Target, a glyoxalase from Spirosomataceae (possibly one domain of it): MNLVISSAEQFQNDTLRPILKAQNELLVALFRHYLQKRKIAFERFSPEDQLAHIEQIIRKDLQFRSLLLGTIVGHLSPAQYLIFLQDEEELNRRTINMLIRRLQSQLVAVGN
Starting design, a 94-residue minibinder: QRLSRRERRRLIRRLRRRFRTALEEVMEEEEEEEGEEEEEEEINDVTELFQDFLDEVDDNPNVSLREIVRNFLRRQAGSAPGRTLRRVFRRIFQ

The predicted pose of the binder on its target:
């Protein structure tokens, strides 16, 4: 089996991941504000329920998801945005998955 | 047990090579049960998770590799790509 890296995966790794890492503090702040505004007692959930809740919020709250996506897409140059548009559905899916996984890693203490 | 940046780069490069071999072995074990498009999609999903894992290795120089692996796999236990990644990591870290 030969593992071939697609153009979408290359763009994700070379362009989107660095932007996501640079936005880490903002993304955490946005999510914590979301929880506070809605009075979600997140700290009382089990770690497993915390993981699930983060995923559910980002997949189901389309307005909030668009806000999070905007914090990433807004850092693309016009040329990079044209590349993003060539595979927009797939790159949106990959970006959403990265957002979920990063917020889960930052907000849920599973090893403790 | 802090790794220098050069040591982390070498670790990450070694992990990428081991991942490729281990994933091929795991996917060969699953091939007869799945179609080609489902297998390709699973490969893509597992590879994407592995890249997230490598980000955590790179971002956490003061955390042991064993702890990073344990925490990452626990977070991903509820998904099919996460379960496949656990099988892959069993081959890498045994």
């Amino acid at each position: 089996m030969n593992l071939v890296i697609s153009s979408a995966e290359q763009f994700q790794n070379d362009t989107l991941r660095p932007i996501l890492k640079a936005q880490n503090e903002l993304l955490v702040a946005l999510f914590r504000h979301y929880l506070q505004k809605r009075k979600i007692a997140f700290e009382r959930f089990s770690p497993e329920d915390q993981l699930a809740h983060i995923e559910q919020i980002i997949r189901k709250d389309l307005q909030f998801r668009s806000l999070l996506l905007g914090t990433i897409v807004g850092h693309l140059s016009p040329a990079q945005y044209l590349i993003f548009l060539q595979d927009e559905e797939e790159l949106n899916r990959r970006t959403i998955n990265m957002l979920i996984r990063r917020l889960q890693s930052q907000l849920v203490a599973v090893g403790n | 047990q802090r790794l220098s940046r050069r040591e982390r780069r070498r670790l990450i490069r070694r992990l990428r090579r081991r991942f490729r071999t281990a994933l091929e072995e795991v996917m060969e074990e699953e091939e007869e049960e799945e179609g080609e498009e489902e297998e390709e999609e699973e490969i893509n999903d597992v590879t994407e998770l592995f890249q997230d894992f490598l980000d955590e290795v790179d971002d956490n120089p003061n955390v042991s590799l064993r702890e990073i692996v344990r925490n990452f796999l626990r977070r991903q236990a509820g998904s099919a790509p996460g379960r496949t990644l656990r099988r892959v990591f069993r081959r890498i870290f045994q």

The structures and outcomes below are all computed by a prediction model, not measured, and may not reflect real binding.

The target site has two characters. Its helices present a strongly basic surface, with R17, K21, R93, R94, R101 and R102, alongside the polar residues Q12 and N13 and one acid, E9. Its chain ends are greasier: M1 and L3 at one, V108 and V110 at the other.

The binder meets this site with three helices. In helix 1, R20 and L23 lie against target L3, and M27 against target M1. Helix 2 carries a run of acids, D45, E48, D52, D55, D58 and D59, that pair with the target's arginines and lysine. In helix 3, N71, R74 and R75 cover target V110, and R75 also reaches L51 and S105. This starting design is the first template.

**Design 1: position 48**

The mutation is E to V at position 48, in the middle of helix 2. In the template, E48 hydrogen-bonds to target Q12 and forms salt bridges with target R93 and R101. Predicted binding is weaker, and the template stays. The model no longer places the binder with confidence, so no contacts can be read for V48. A likely reason is that valine has no charge to offer the arginines.

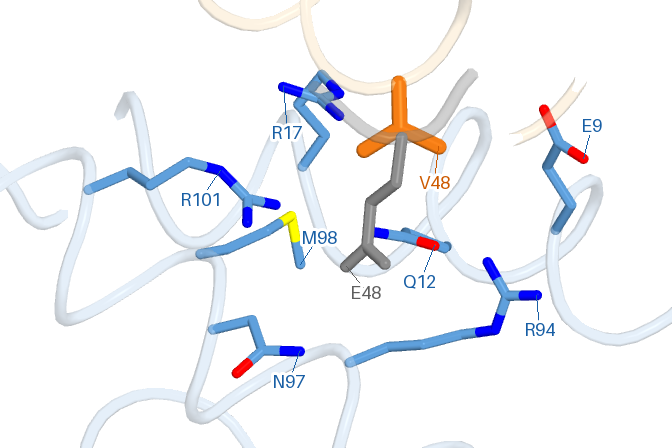
E to V at position 48 (old side chain gray, new one orange), with target residues in blue, including Q12, R94 and R101. Throughout, dashed lines are the polar contacts of just the one model drawn; only those that persist from model to model count as bonds in the text.

**Design 2: position 23**

The mutation is L to S at position 23, in helix 1, where L23 rests against target L3. The change is predicted to be neutral, and the template is kept. S23 makes no lasting contact with the target. Perhaps this single greasy contact adds little while R20 still covers L3.

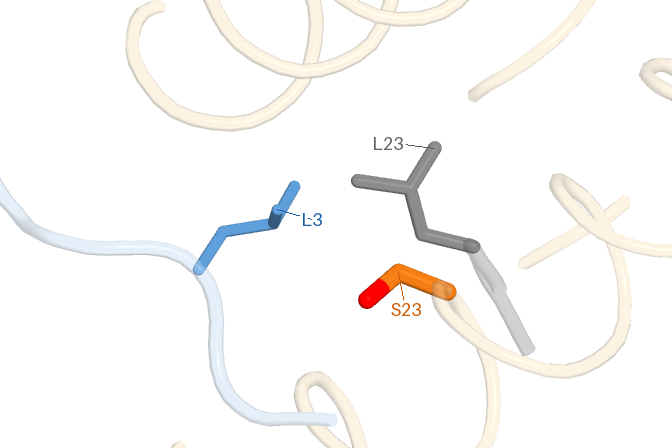
L to S at position 23, beside target L3.

**Design 3: positions 43, 52 and 55**

Three helix 2 mutations come together: I to V at position 43, D to W at position 52 and D to E at position 55. I43 touches target L3. D52 pairs with target R17 and R101, and D55 with R17 while also lying against K21. Together the mutations are predicted to be strongly deleterious, so none is carried forward. The binder's placement becomes unreliable. Losing the acid at 52 may contribute, but the three effects cannot be separated.

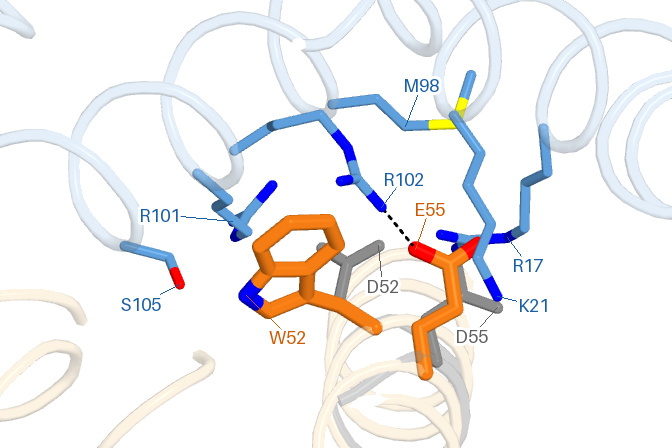
D to W at position 52 and D to E at position 55, near target residues including R17, K21 and R101.

**Design 4: positions 20, 24 and 48**

This design combines R to F at position 20 and E to T at position 24, both in helix 1, with E to R at position 48 in helix 2. R20 covers target L3, E24 only grazes M1 and N2, and E48 has the Q12 and arginine contacts described above. Predicted binding is far weaker, and the template stands. Again there is no trustworthy pose. An arginine at 48 would bring positive charge to a positive surface, a plausible cause, though the other two mutations may share in it.

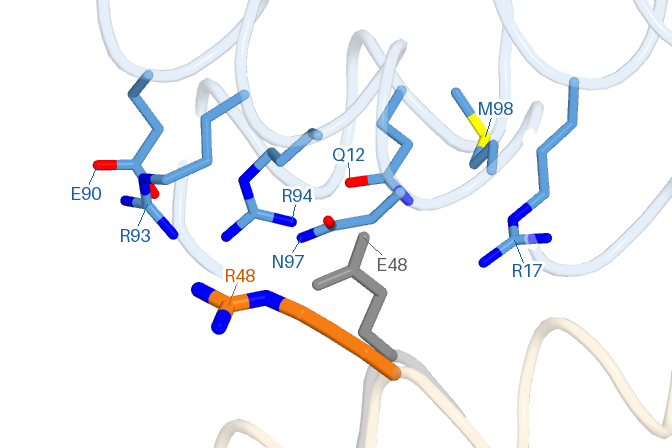
E to R at position 48, near target residues including Q12, R93 and R94.

**Design 5: positions 24, 48 and 52**

The mutations are E to Q at position 24, E to S at position 48 and D to T at position 52. The first residue has only slight contact with target M1 and N2; the other two are acids paired with target arginines. The combination is predicted to be highly deleterious, and the template does not change. The model finds no dependable arrangement. Two charges facing the arginines are gone at once, which probably matters, but no single mutation can be blamed.

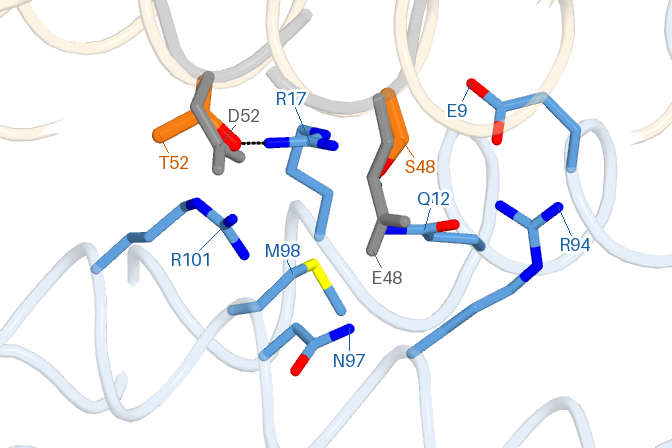
E to S at position 48 and D to T at position 52, near target residues including R17, R94 and R101.

**Design 6: position 51**

The mutation is Q to M at position 51, in helix 2, where Q51 lies against target N13 and R17. It is predicted to be beneficial, and M51 joins the template. The new side chain rests on N13. Methionine is flexible and less polar than glutamine, so it may bury more cheaply here, though the contacts alone do not show a clear gain.

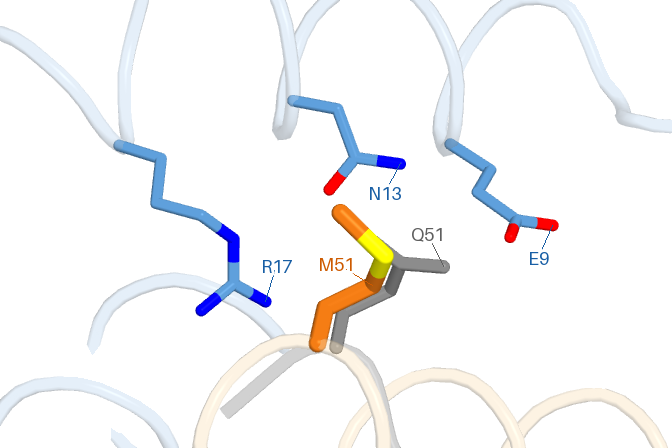
Q to M at position 51, near target E9, N13 and R17.

**Design 7: position 24**

The mutation is E to R at position 24, in helix 1. In the current template, E24 lies against target M1 and L3. Predicted binding is essentially unchanged, so E24 remains. R24 still covers M1, and binder R75 picks up a contact with target Q104. Near these uncharged side chains, the sign of the charge may matter little.

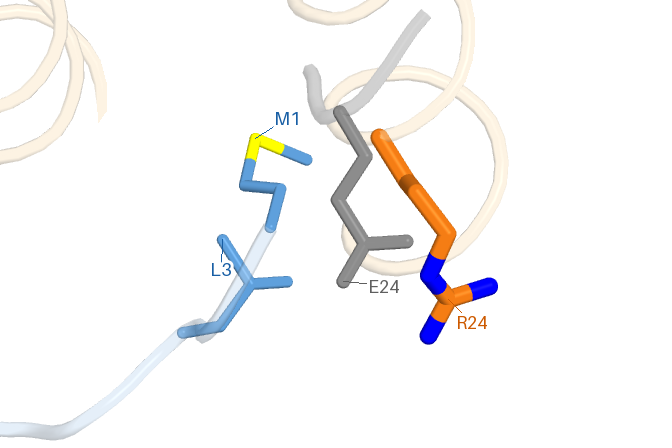
E to R at position 24, beside target M1 and L3.

**Design 8: position 52**

The mutation is D to G at position 52, tested alone this time. D52 forms salt bridges with target R17 and R101 and lies along R101. Predicted binding is weaker, and D52 is retained. G52 only brushes R17, while two neighbors also lose contacts: E48 with target R94, and M51 with N13. Glycine has no side chain to pair with an arginine, and it can loosen a helix.

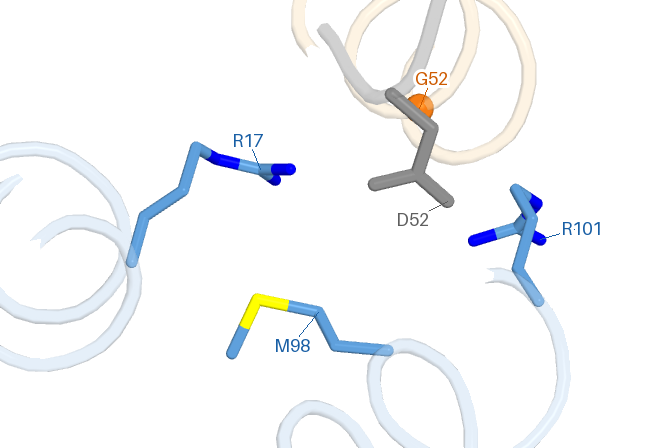
D to G at position 52, near target R17, M98 and R101.

**Design 9: positions 48, 55 and 75**

Three mutations are made: E to Q at position 48, D to M at position 55 and R to G at position 75. In the template, E48 contacts target Q12 and R94, D55 pairs with R17, K21 and R102, and R75, in helix 3, covers L51, S105 and V110. The result is a much weaker predicted complex, and all three are dropped. No confident placement survives. Two acids and a large contact residue vanish together, so the loss is unsurprising but cannot be apportioned.

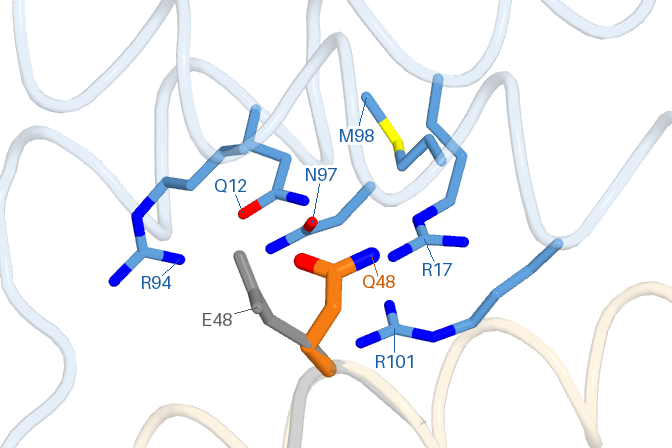
E to Q at position 48, laid onto the earlier design's pose, near target residues including Q12, R94 and R101.

**Design 10: positions 48, 59 and 71**

The mutations are E to D at position 48 and D to E at position 59, both in helix 2, and N to G at position 71 in helix 3. E48 contacts target Q12 and R94, D59 pairs with K21 and R102, and N71 lies against V110. Together they are predicted to be beneficial, and all three enter the template. D48 keeps the salt bridge with R94, though it sits near the like-charged E9. E59 keeps R102, and G71 hardly meets V110. Both acidic positions stay acidic, which fits the basic surface, but which mutation helps is unknown.

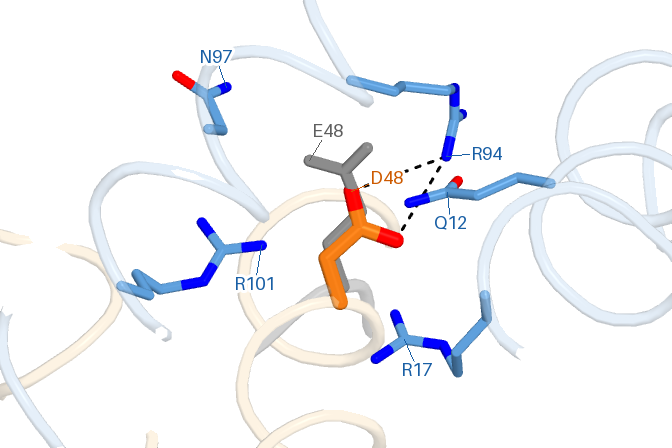
E to D at position 48, near target residues including Q12, R94 and R101.

**Design 11: position 75**

The mutation is R to M at position 75, in helix 3. R75 spreads over target L51, Q104, S105 and V110. The change is predicted to be severely deleterious, and R75 stays. The pose shifts, leaving M75 against S105 only. Methionine is shorter and uncharged, so it may not span this mixed polar and greasy patch.

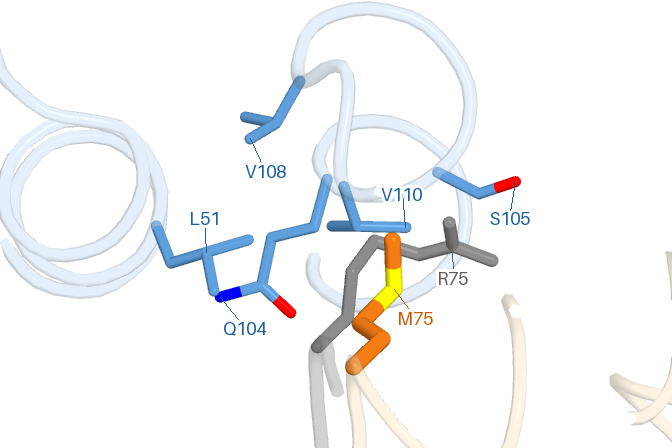
R to M at position 75, near target L51, Q104, S105, V108 and V110.

**Design 12: position 59**

The mutation is E to A at position 59, near the end of helix 2, where E59 forms a salt bridge with target R102. Predicted binding is far weaker, and the template keeps E59. The binder settles in a different pose, and A59 has no stable target contact. Alanine cannot replace the lost charge pair, which may help explain the change.

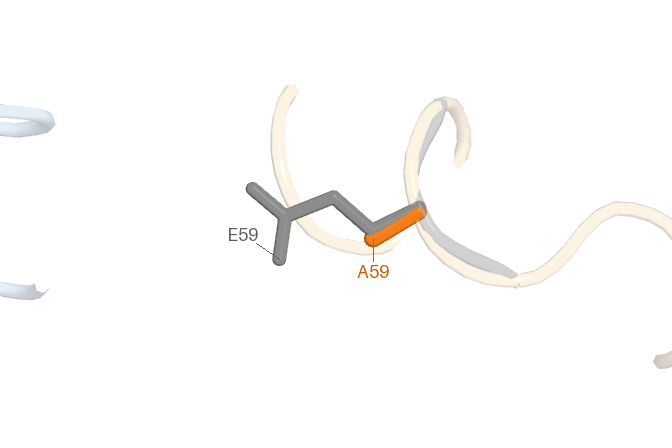
E to A at position 59, with the old binder laid onto the new pose and no target residue close enough to be drawn.

**Design 13: position 24**

E to R at position 24 returns, now in the updated template, where E24 hydrogen-bonds to target N2. The mutation is again predicted to be neutral, and E24 is kept. R24 lies against M1 instead. One modest contact appears to substitute for another.

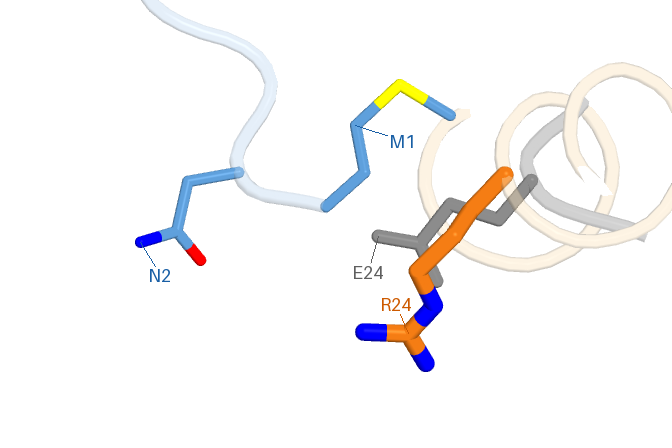
E to R at position 24, beside target M1 and N2.

**Design 14: position 44**

The mutation is N to S at position 44, early in helix 2, where N44 makes only marginal contact with target E9 and R94. Predicted binding is stronger, and S44 becomes part of the template. S44 hydrogen-bonds to R94. Elsewhere, binder D55 gains a salt bridge with target R102, and binder E56 a hydrogen bond to S105. The smaller polar side chain may simply fit better here.

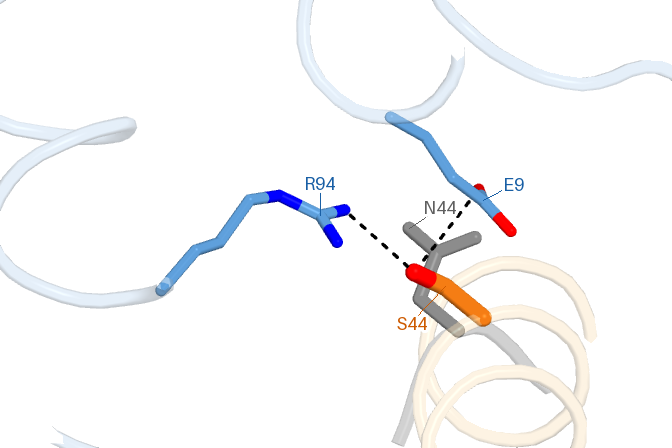
N to S at position 44, beside target E9 and R94.

**Design 15: positions 24, 47 and 58**

The mutations are E to L at position 24 in helix 1, with T to K at position 47 and D to R at position 58 in helix 2. E24 lies against target M1 and L3, T47 is at the edge of E9's reach, and D58 pairs with K21. The set is predicted to be deleterious, and the template is unchanged. The pose differs: L24 and K47 hold no steady contact, and R58 ends up near target R101. That meeting of like charges is a likely penalty, though the three mutations are not separated.

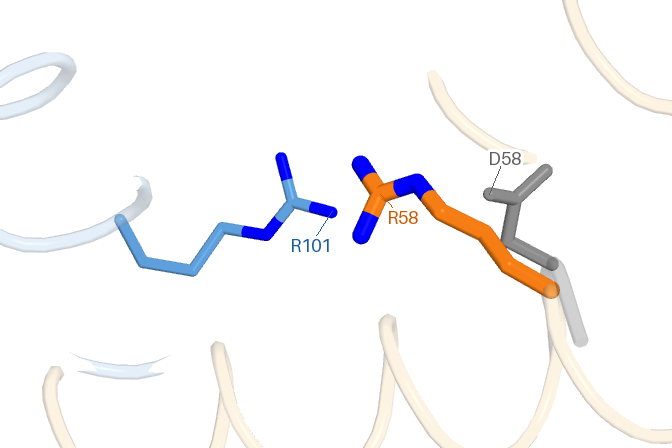
D to R at position 58, with the old binder laid onto the new pose, near target R101.

**Design 16: position 76**

The mutation is Q to N at position 76, in helix 3, where Q76 is only marginally in contact with target R101. Predicted binding is weaker, so Q76 stays. N76 has the same marginal contact, but binder R74 no longer covers target V110. The contacts do not explain why so small a change would cause this.

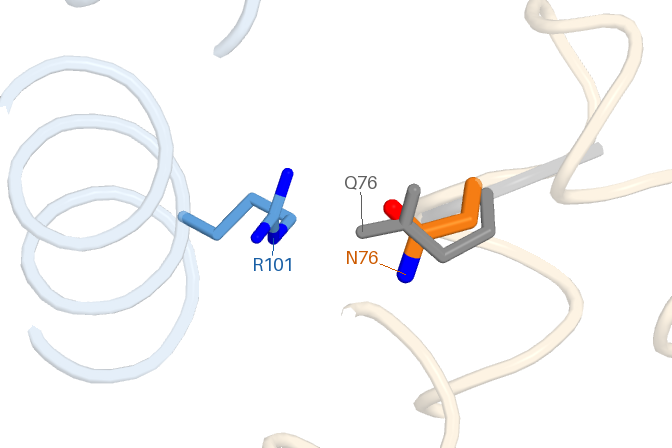
Q to N at position 76, near target R101.

**Design 17: position 78**

The mutation is G to S at position 78, in the loop after helix 3, where G78 has no steady target contact. It is predicted to be neutral, and G78 is retained. S78 makes no steady contact either, in keeping with a position away from the interface.

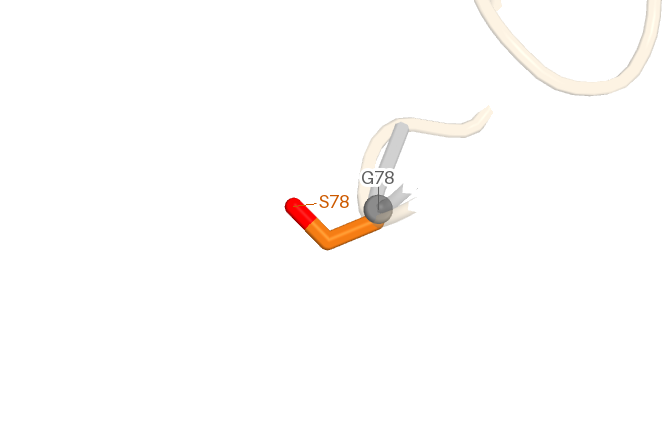
G to S at position 78, with no target residue close enough to be drawn.

**The final design**

The best design is the template from design 14, carrying S44, D48, M51, E59 and G71: QRLSRRERRRLIRRLRRRFRTALEEVMEEEEEEEGEEEEEEEISDVTDLFMDFLDEVDENPNVSLREIVRGFLRRQAGSAPGRTLRRVFRRIFQ

Its predicted binding is far stronger than the starting design's, and its modelled interface is confident.

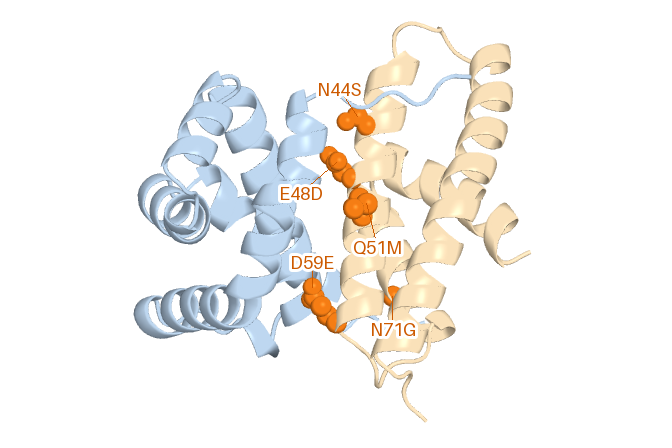
The whole final complex, with the target pale blue, the binder pale orange and the side chains that differ from the start as orange spheres.

**What this target wants**

The predictions favor an acidic helix 2 against the target's basic surface. Position 48 wants an acid: valine alone weakens predicted binding, and designs with arginine, serine or glutamine there also fail, though in company. Aspartate is accepted, but only as part of a group. Position 52 favors aspartate over glycine, and position 59 needs an acid rather than alanine. Aspartates at 55 and 58 pair with target R17, K21 and R102, but they are replaced only in combinations, so their separate worth is unproven.

Around these charges, methionine suits position 51 and serine suits position 44. In helix 3, position 75 favors a long arginine that spans L51, S105 and V110. Q76 is also best left alone, for reasons that remain unclear. The patch at target M1 and L3 is more forgiving: position 23 tolerates serine, and position 24 tolerates arginine.

The main things to avoid are removing acids that face the target's arginines, placing positive charge there, and shortening the side chain at 75.